Q: What surface of the target does the binder cover? The target is a calponin-homology (CH) domain-containing protein from Cryptophyceae.

Target sequence: MKSGESAEAAAGRTISPGAYEGQYTGSDEEVARAWISEVTGEKLEGPLQECLKSGVVLCKLVNRIKSNSILRINTGPMPFPQRENVNAFCEAARSMGVPDKDNFTTADLFDNRNFKQVLVCIFSFGRQCYFAPGWNGPCLGRPEMAKLGPSRSFGRNDSK

Starting minibinder, 69 residues: SEAEDEEQIAILKAIVKRLQERNASAYEVKEVIDSVEDELEKTDDPKLRKELREARRTLKRLRKKAEAQ

In silico complex, binder last:
């Protein structure tokens, strides 16, 4: 949402398909929630930071995009195993092409120090999924490419 | 449970080692210290408390090092 539009417009019913190559509309948090929920099958209710805090859903997200990327997901309630899940996601995002400037620290998510940066990473990761070998599911657009129109093979939900 | 506590301590030790190897910022080290202190307030288990205190000691040293940079 840009600047102070009405509540109906703020619901984000019209995001240009070119900005997100899926059917996700709304605020960044709403878009990230819908995408993560569709890819993982997880029901994400309430504040997204709380849904993602344990890192379990984010690790599952990675493994759905590229199977066997995170071999151990700690599902117990203890904080240090959960911090490790979050770190594992951040490392996987980096390995899949998310630049360091778009990544986040475990404190940003787990301690709710900067959830905006977590969303930046999720969108950056969602764009990188366009190039994930074998992934035919939804993405959050494409990595930004040179404006010279580089050729490429695709690609995702909109091909074949 | 005792198995969950043992797993948590092993993971905490790995976190501390990684923070040392990365020269982690004082910010990140402080958040782990705070988490260790929270866990210390939640448990009376002497074995778990011993391990948490040892990690805290190492983390405080790391924080001082990071603050000096």
């Amino acid at each position: 949402m840009k600047s102070g539009e009405s509540a109906e417009a703020a619901a984000g019913r019209t995001i240009s398909p070119g900005a997100y190559e899926g059917q996700y509309t709304g605020s960044d948090e709403e878009v990230a929630r819908a995408w993560i929920s569709e890819v993982t099958g997880e029901k994400l209710e309430g504040p997204l930071q709380e849904c993602l805090k344990s890192g379990v859903v984010l690790c599952k997200l990675v493994n759905r995009i590229k199977s066997n990327s995170i071999l151990r997901i700690n599902t117990g309630p203890m904080p240090f195993p959960q911090r490790e899940n979050v770190n594992a996601f951040c490392e996987a995002a980096r390995s899949m092409g998310v630049p360091d400037k778009d990544n986040f620290t475990t404190a940003d998510l787990f301690d709710n120090r900067n959830f905006k940066q977590v969303l930046v990473c999720i969108f950056s990761f969602g764009r990188q999924c366009y190039f994930a070998p074998g992934w035919n599911g939804p993405c959050l657009g494409r990595p930004e490419m040179a404006k010279l129109g580089p050729s490429r093979s695709f690609g995702r939900n909109d091909s074949k | 449970s005792e198995a969950e506590d043992e797993e948590q301590i092993a993971i905490l030790k790995a976190i501390v080692k990684r923070l040392q190897e990365r020269n982690a910022s004082a910010y990140e080290v402080k958040e782990v210290i705070d988490s260790v202190e929270d866990e210390l307030e939640k448990t009376d288990d002497p074995k778990l408390r011993k391990e948490l205190r040892e990690a805290r000691r190492t983390l405080k040293r790391l924080r001082k090092k990071a603050e000096a940079q």

A: It covers a mostly helical patch, with nonpolar Met78, Pro79, Phe80 and Pro81 beside charged Arg83, Glu84 and Glu91. The binder's first two helices lie across it. All structures and outcomes here are computed, and none is measured in an experiment.

Q: The first trial pairs L12W with V36I. What do those binder residues touch, and what happens?

A: Leu12 in helix 1 and Val36 in helix 2 both rest against the target's Phe80. Predicted affinity is far lower, and no reliable bound arrangement emerges. Both replacements are larger and may crowd the ring, though their effects cannot be separated.

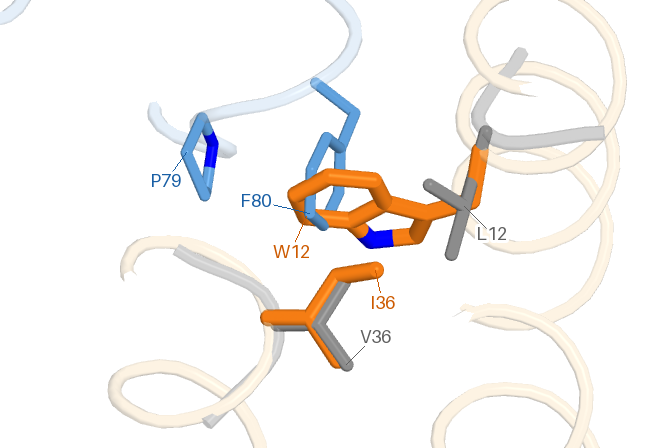
L12W and V36I overlaid on the earlier pose near Pro79 and Phe80, with old side chains gray, new ones orange and target residues blue. In every panel, a dashed line is a polar contact in that particular model; the text counts only contacts that most of the models share.

Q: What about S35A in helix 2?

A: The binder's Ser35 also lies against the target's Phe80. The modelled interface improves, and this becomes the working design. Ala35 touches both Phe80 and Arg83, while the binder's Glu31 trades a hydrogen bond with Arg83 for one with the target's Thr105. Alanine favors a helix and spares the burial of a hydroxyl, which probably suits this spot.

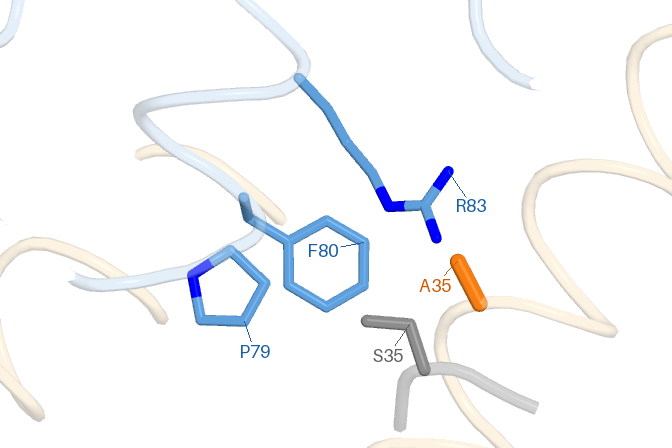
S35A with the target's Pro79, Phe80 and Arg83.

Q: How do R18W and V36W fare together?

A: Arg18 in helix 1 forms a salt bridge with the target's Glu84, and Val36 contacts Phe80. The variant is a much poorer predicted binder, with no dependable placement on the target. Losing the charge pair, forcing a large ring against Phe80, or both could be responsible.

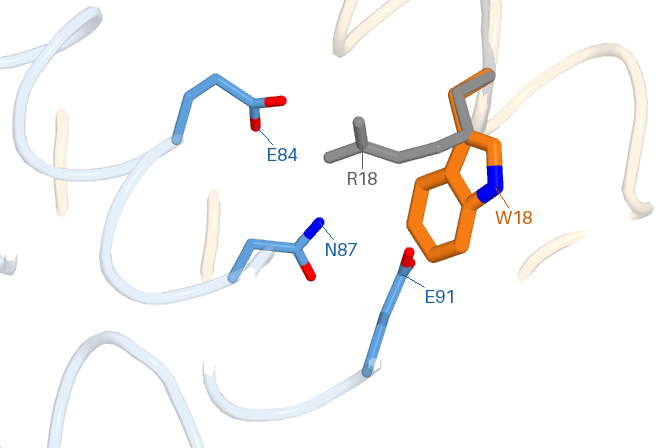
R18W overlaid on the earlier pose near the target's Glu84, Asn87 and Glu91.

Q: What does A14R do in helix 1?

A: The binder's Ala14 has no consistent contact with the target. With arginine there, the modelled interface deteriorates sharply. Arg14 makes a salt bridge with the target's Glu84 but also approaches its positive Arg72. Repulsion may contribute, although the contacts alone do not explain so large a loss.

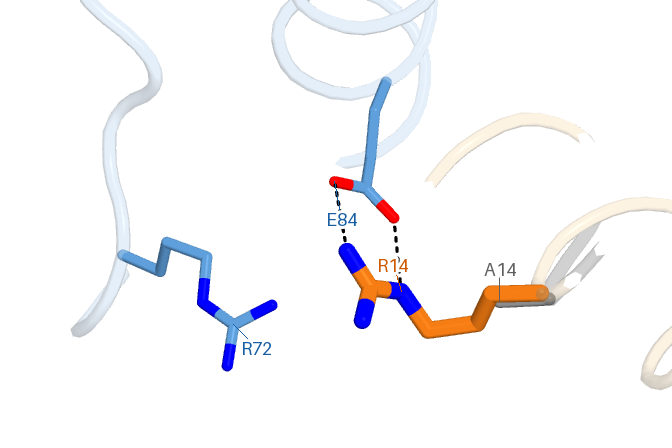
A14R with the target's Arg72 and Glu84.

Q: And V32L with V36M, both in helix 2?

A: The binder's Val32 only grazes the target's Phe80, while Val36 sits against it. This variant is expected to be a much weaker binder. Both new side chains contact Phe80, as does the binder's Leu52, but its Ile11 loses the ring. The added bulk may shift how Phe80 is seated, so more neighbors need not mean a better fit.

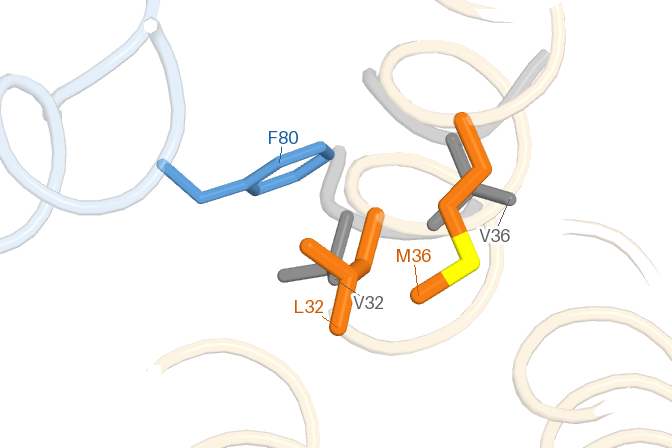
V32L and V36M with the target's Phe80.

Q: What follows from I15L?

A: Ile15 in helix 1 leans on the target's Glu84. The change is predicted to be very harmful, and the binding geometry becomes uncertain. Leucine is the same size but branches farther from the backbone, so shape probably matters here.

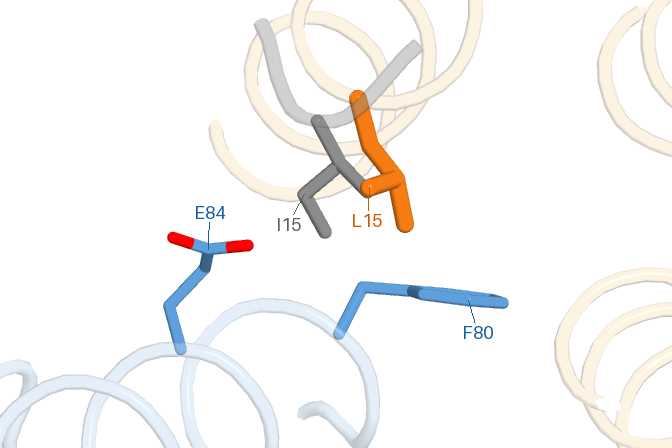
I15L with the target's Phe80 and Glu84.

Q: How about V29P?

A: Val29 in helix 2 makes no lasting contact with the target. Predicted affinity falls steeply, with no trustworthy model of the complex. Proline lacks the backbone hydrogen that a helix needs, so it probably distorts the helix carrying Ala35 and Val36.

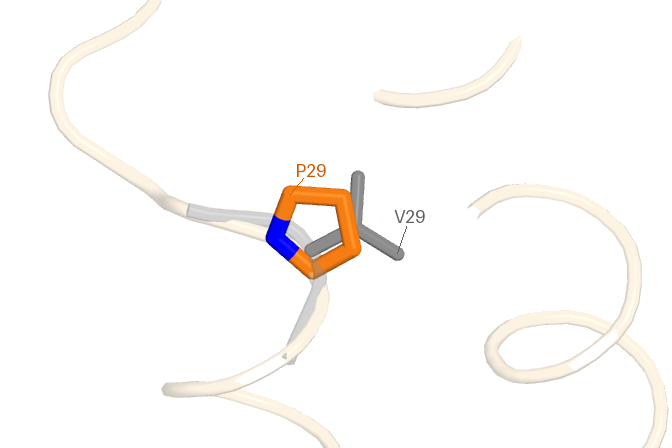
V29P in the binder, with no target residue close enough to be drawn.

Q: What happens with E39F?

A: Glu39 in helix 2 lies against the target's Pro79 and Phe80. The result is a far poorer predicted binder, without a well-defined position. Those neighbors are nonpolar, but a rigid ring may not fit where flexible glutamate can lay its carbons against them and turn its charge toward water.

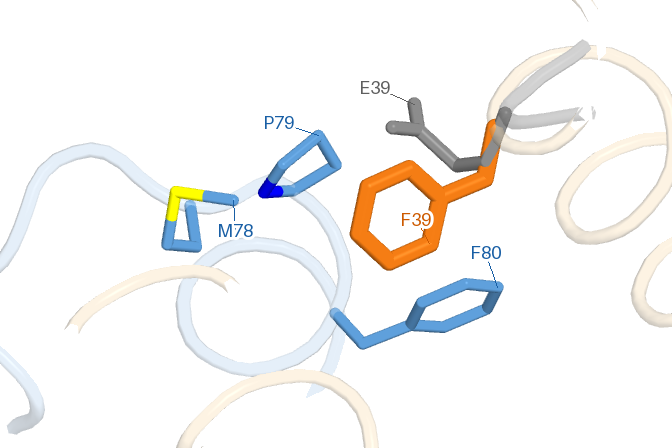
E39F overlaid on the earlier pose near the target's Met78, Pro79 and Phe80.

Q: And L12P?

A: The binder's Leu12 is one of the side chains around the target's Phe80. The modelled interface deteriorates greatly, and the docking becomes unreliable. Proline probably both removes leucine's nonpolar contact and bends helix 1.

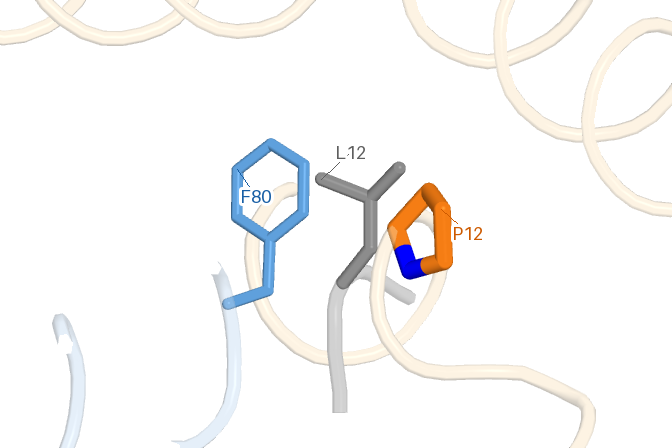
L12P overlaid on the earlier pose near the target's Phe80.

Q: What does E4K do, near the start of helix 1?

A: The binder's Glu4 touches the target's Pro77 and Met78. Predicted affinity is much lower. Lys4 keeps Pro77 but loses Met78, which hardly explains the size of the drop. A positive charge is also generally less favorable at the beginning of a helix, and that may contribute.

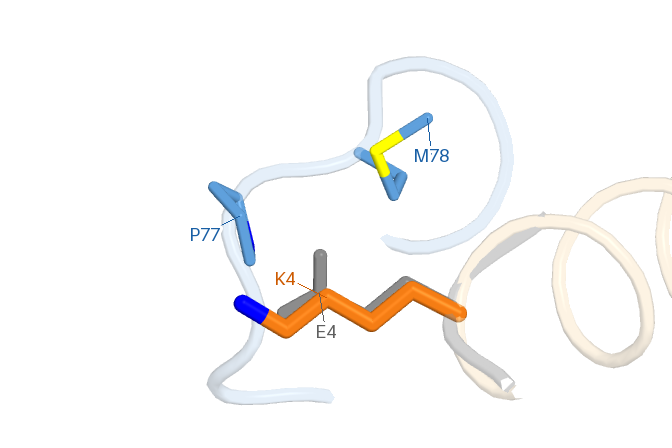
E4K with the target's Pro77 and Met78.

Q: The next trial combines I11A and E31A. How does it go?

A: Ile11 in helix 1 contacts the target's Phe80, Pro81 and Glu84. Glu31 in helix 2 hydrogen-bonds to its Thr105 and touches Ala107. The variant is expected to be a stronger binder, so both changes enter the working design. Ala11 keeps Phe80 and Pro81, while Ala31 only brushes the target. The binder's Gln8, Ile15 and Arg18 gain contacts with Pro79, Arg83 and Asn87, respectively. Smaller side chains may let the helices settle better, but this trial cannot divide the credit.

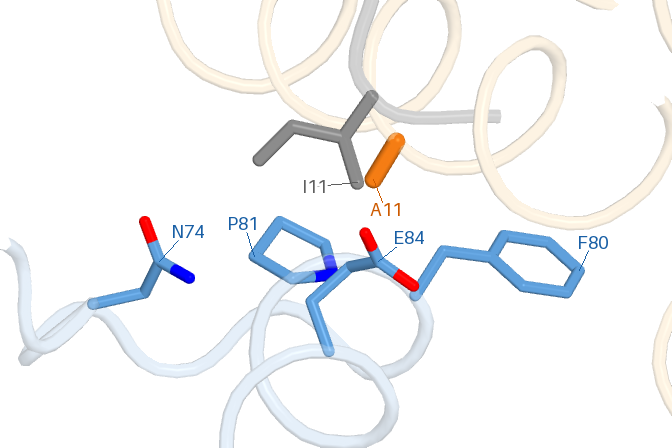
I11A with the target's Asn74, Phe80, Pro81 and Glu84.

Q: What about Q8R in helix 1?

A: The binder's Gln8 lies along the target's Met78, Pro79 and Phe80, and hydrogen-bonds to the backbone of Phe80. Arginine is predicted to be highly harmful, leaving no convincing bound structure. It is longer and charged, and probably cannot reproduce the amide's bond in that space.

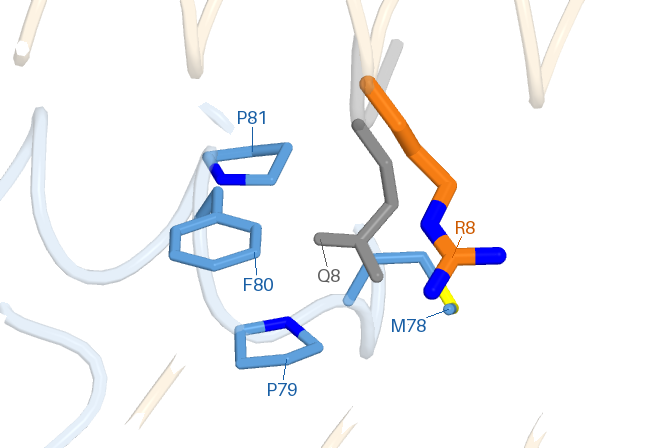
Q8R overlaid on the earlier pose near the target's Met78, Pro79, Phe80 and Pro81.

Q: And Q8K?

A: This replaces the same glutamine, with its packing and its bond to the target's backbone. Predicted affinity again drops a long way, and the placement is uncertain. Lysine is slimmer than arginine, so the two results suggest that the position prefers a neutral amide to a long, positive side chain.

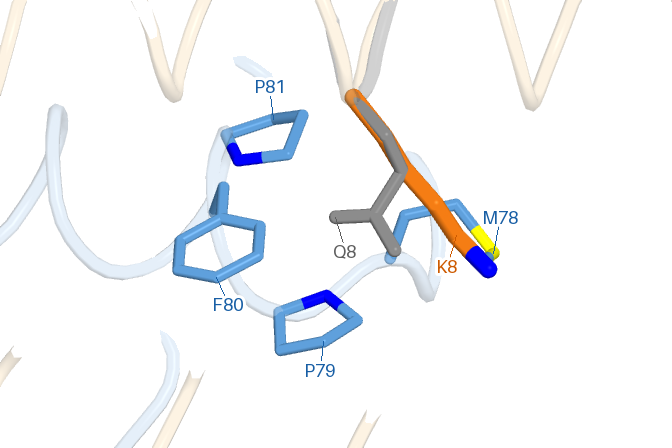
Q8K overlaid on the earlier pose near the target's Met78, Pro79, Phe80 and Pro81.

Q: What happens with A11I?

A: The binder's Ala11 sits against the target's Phe80 and Pro81. Restoring isoleucine gives a much poorer predicted binder, with no reliable bound arrangement. This isolates position 11: with Ala31 present, the small side chain is strongly preferred, probably because it lets helix 1 approach closely.

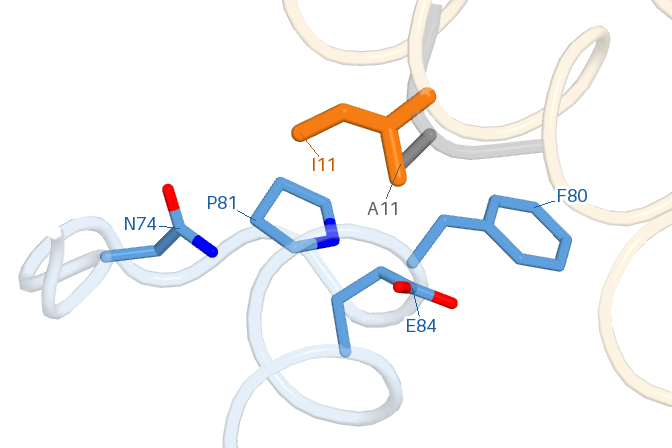
A11I with the target's Asn74, Phe80, Pro81 and Glu84.

Q: How does A14R fare on the current working design?

A: The binder's Ala14 now just skims the target's Glu84. Predicted affinity is higher, and the change is kept. Arg14 again bridges to Glu84 near the positive Arg72, and this time it also packs against both. The binder's Arg18 switches its salt bridge from Glu84 to the target's Glu91, which Arg22 now leans on too. The earlier A14R trial has Ile11 and Glu31 in place, so their replacement evidently matters. Perhaps Ala11, one helical turn away, leaves arginine the room it needs.

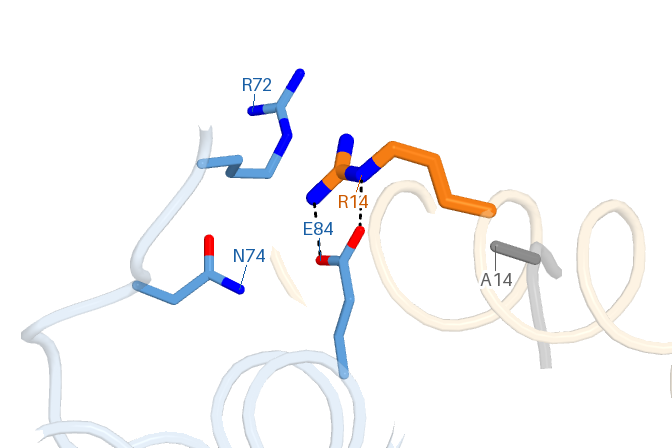
A14R with the target's Arg72, Asn74 and Glu84.

Q: What does L12E do?

A: The binder's Leu12 still rests on the target's Phe80. The variant is expected to be a far weaker binder. Glu12 reaches the ring, but the binder's Arg22 stops packing against Glu91. Placing a charge in this nonpolar cluster is probably costly even when the contact survives.

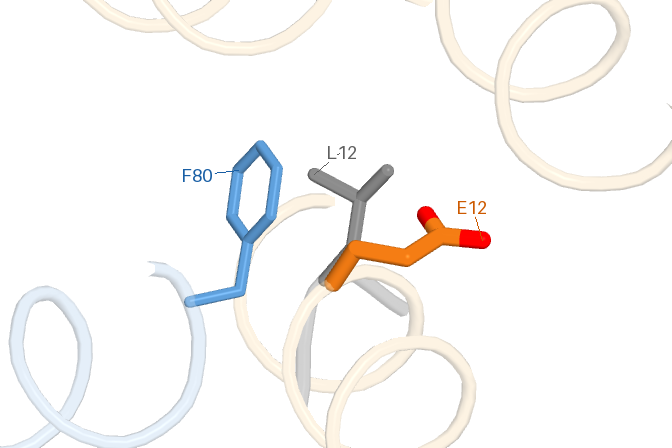
L12E with the target's Phe80.

Q: Which design is best overall?

A: It is the one carrying S35A, I11A, E31A and A14R. Its predicted affinity is far higher than that of the start, and its interface is modelled with confidence.

Final sequence: SEAEDEEQIAALKRIVKRLQERNASAYEVKAVIDAVEDELEKTDDPKLRKELREARRTLKRLRKKAEAQ

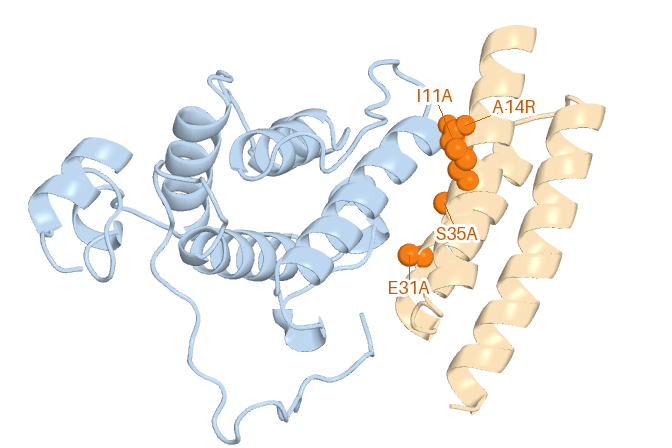
The final complex, with the target pale blue, the binder pale orange and the side chains that differ from the start as orange spheres.

Q: What does this target want from a binder?

A: The predictions favor a close, largely nonpolar fit around the target's Phe80. On the binder, that means small Ala11 and Ala35, aliphatic Leu12, Ile15 and Val36, and neutral Gln8 bonding to the target's backbone. Glu4 and Glu39 are preferred at the rim over the replacements tried. Ala31 lies against the target's Ala107, though its own benefit is not established.

Beside that cluster, the predictions favor binder arginines facing the target's acids: Arg14 at Glu84, and Arg18 and Arg22 at Glu91. Arg14 helps only in the design with Ala11 and Ala31. They disfavor extra bulk around Phe80, although Val36 is only ever changed together with another residue. They also disfavor a negative charge at binder position 12, positive charges at 4 and 8, and proline within either contacting helix.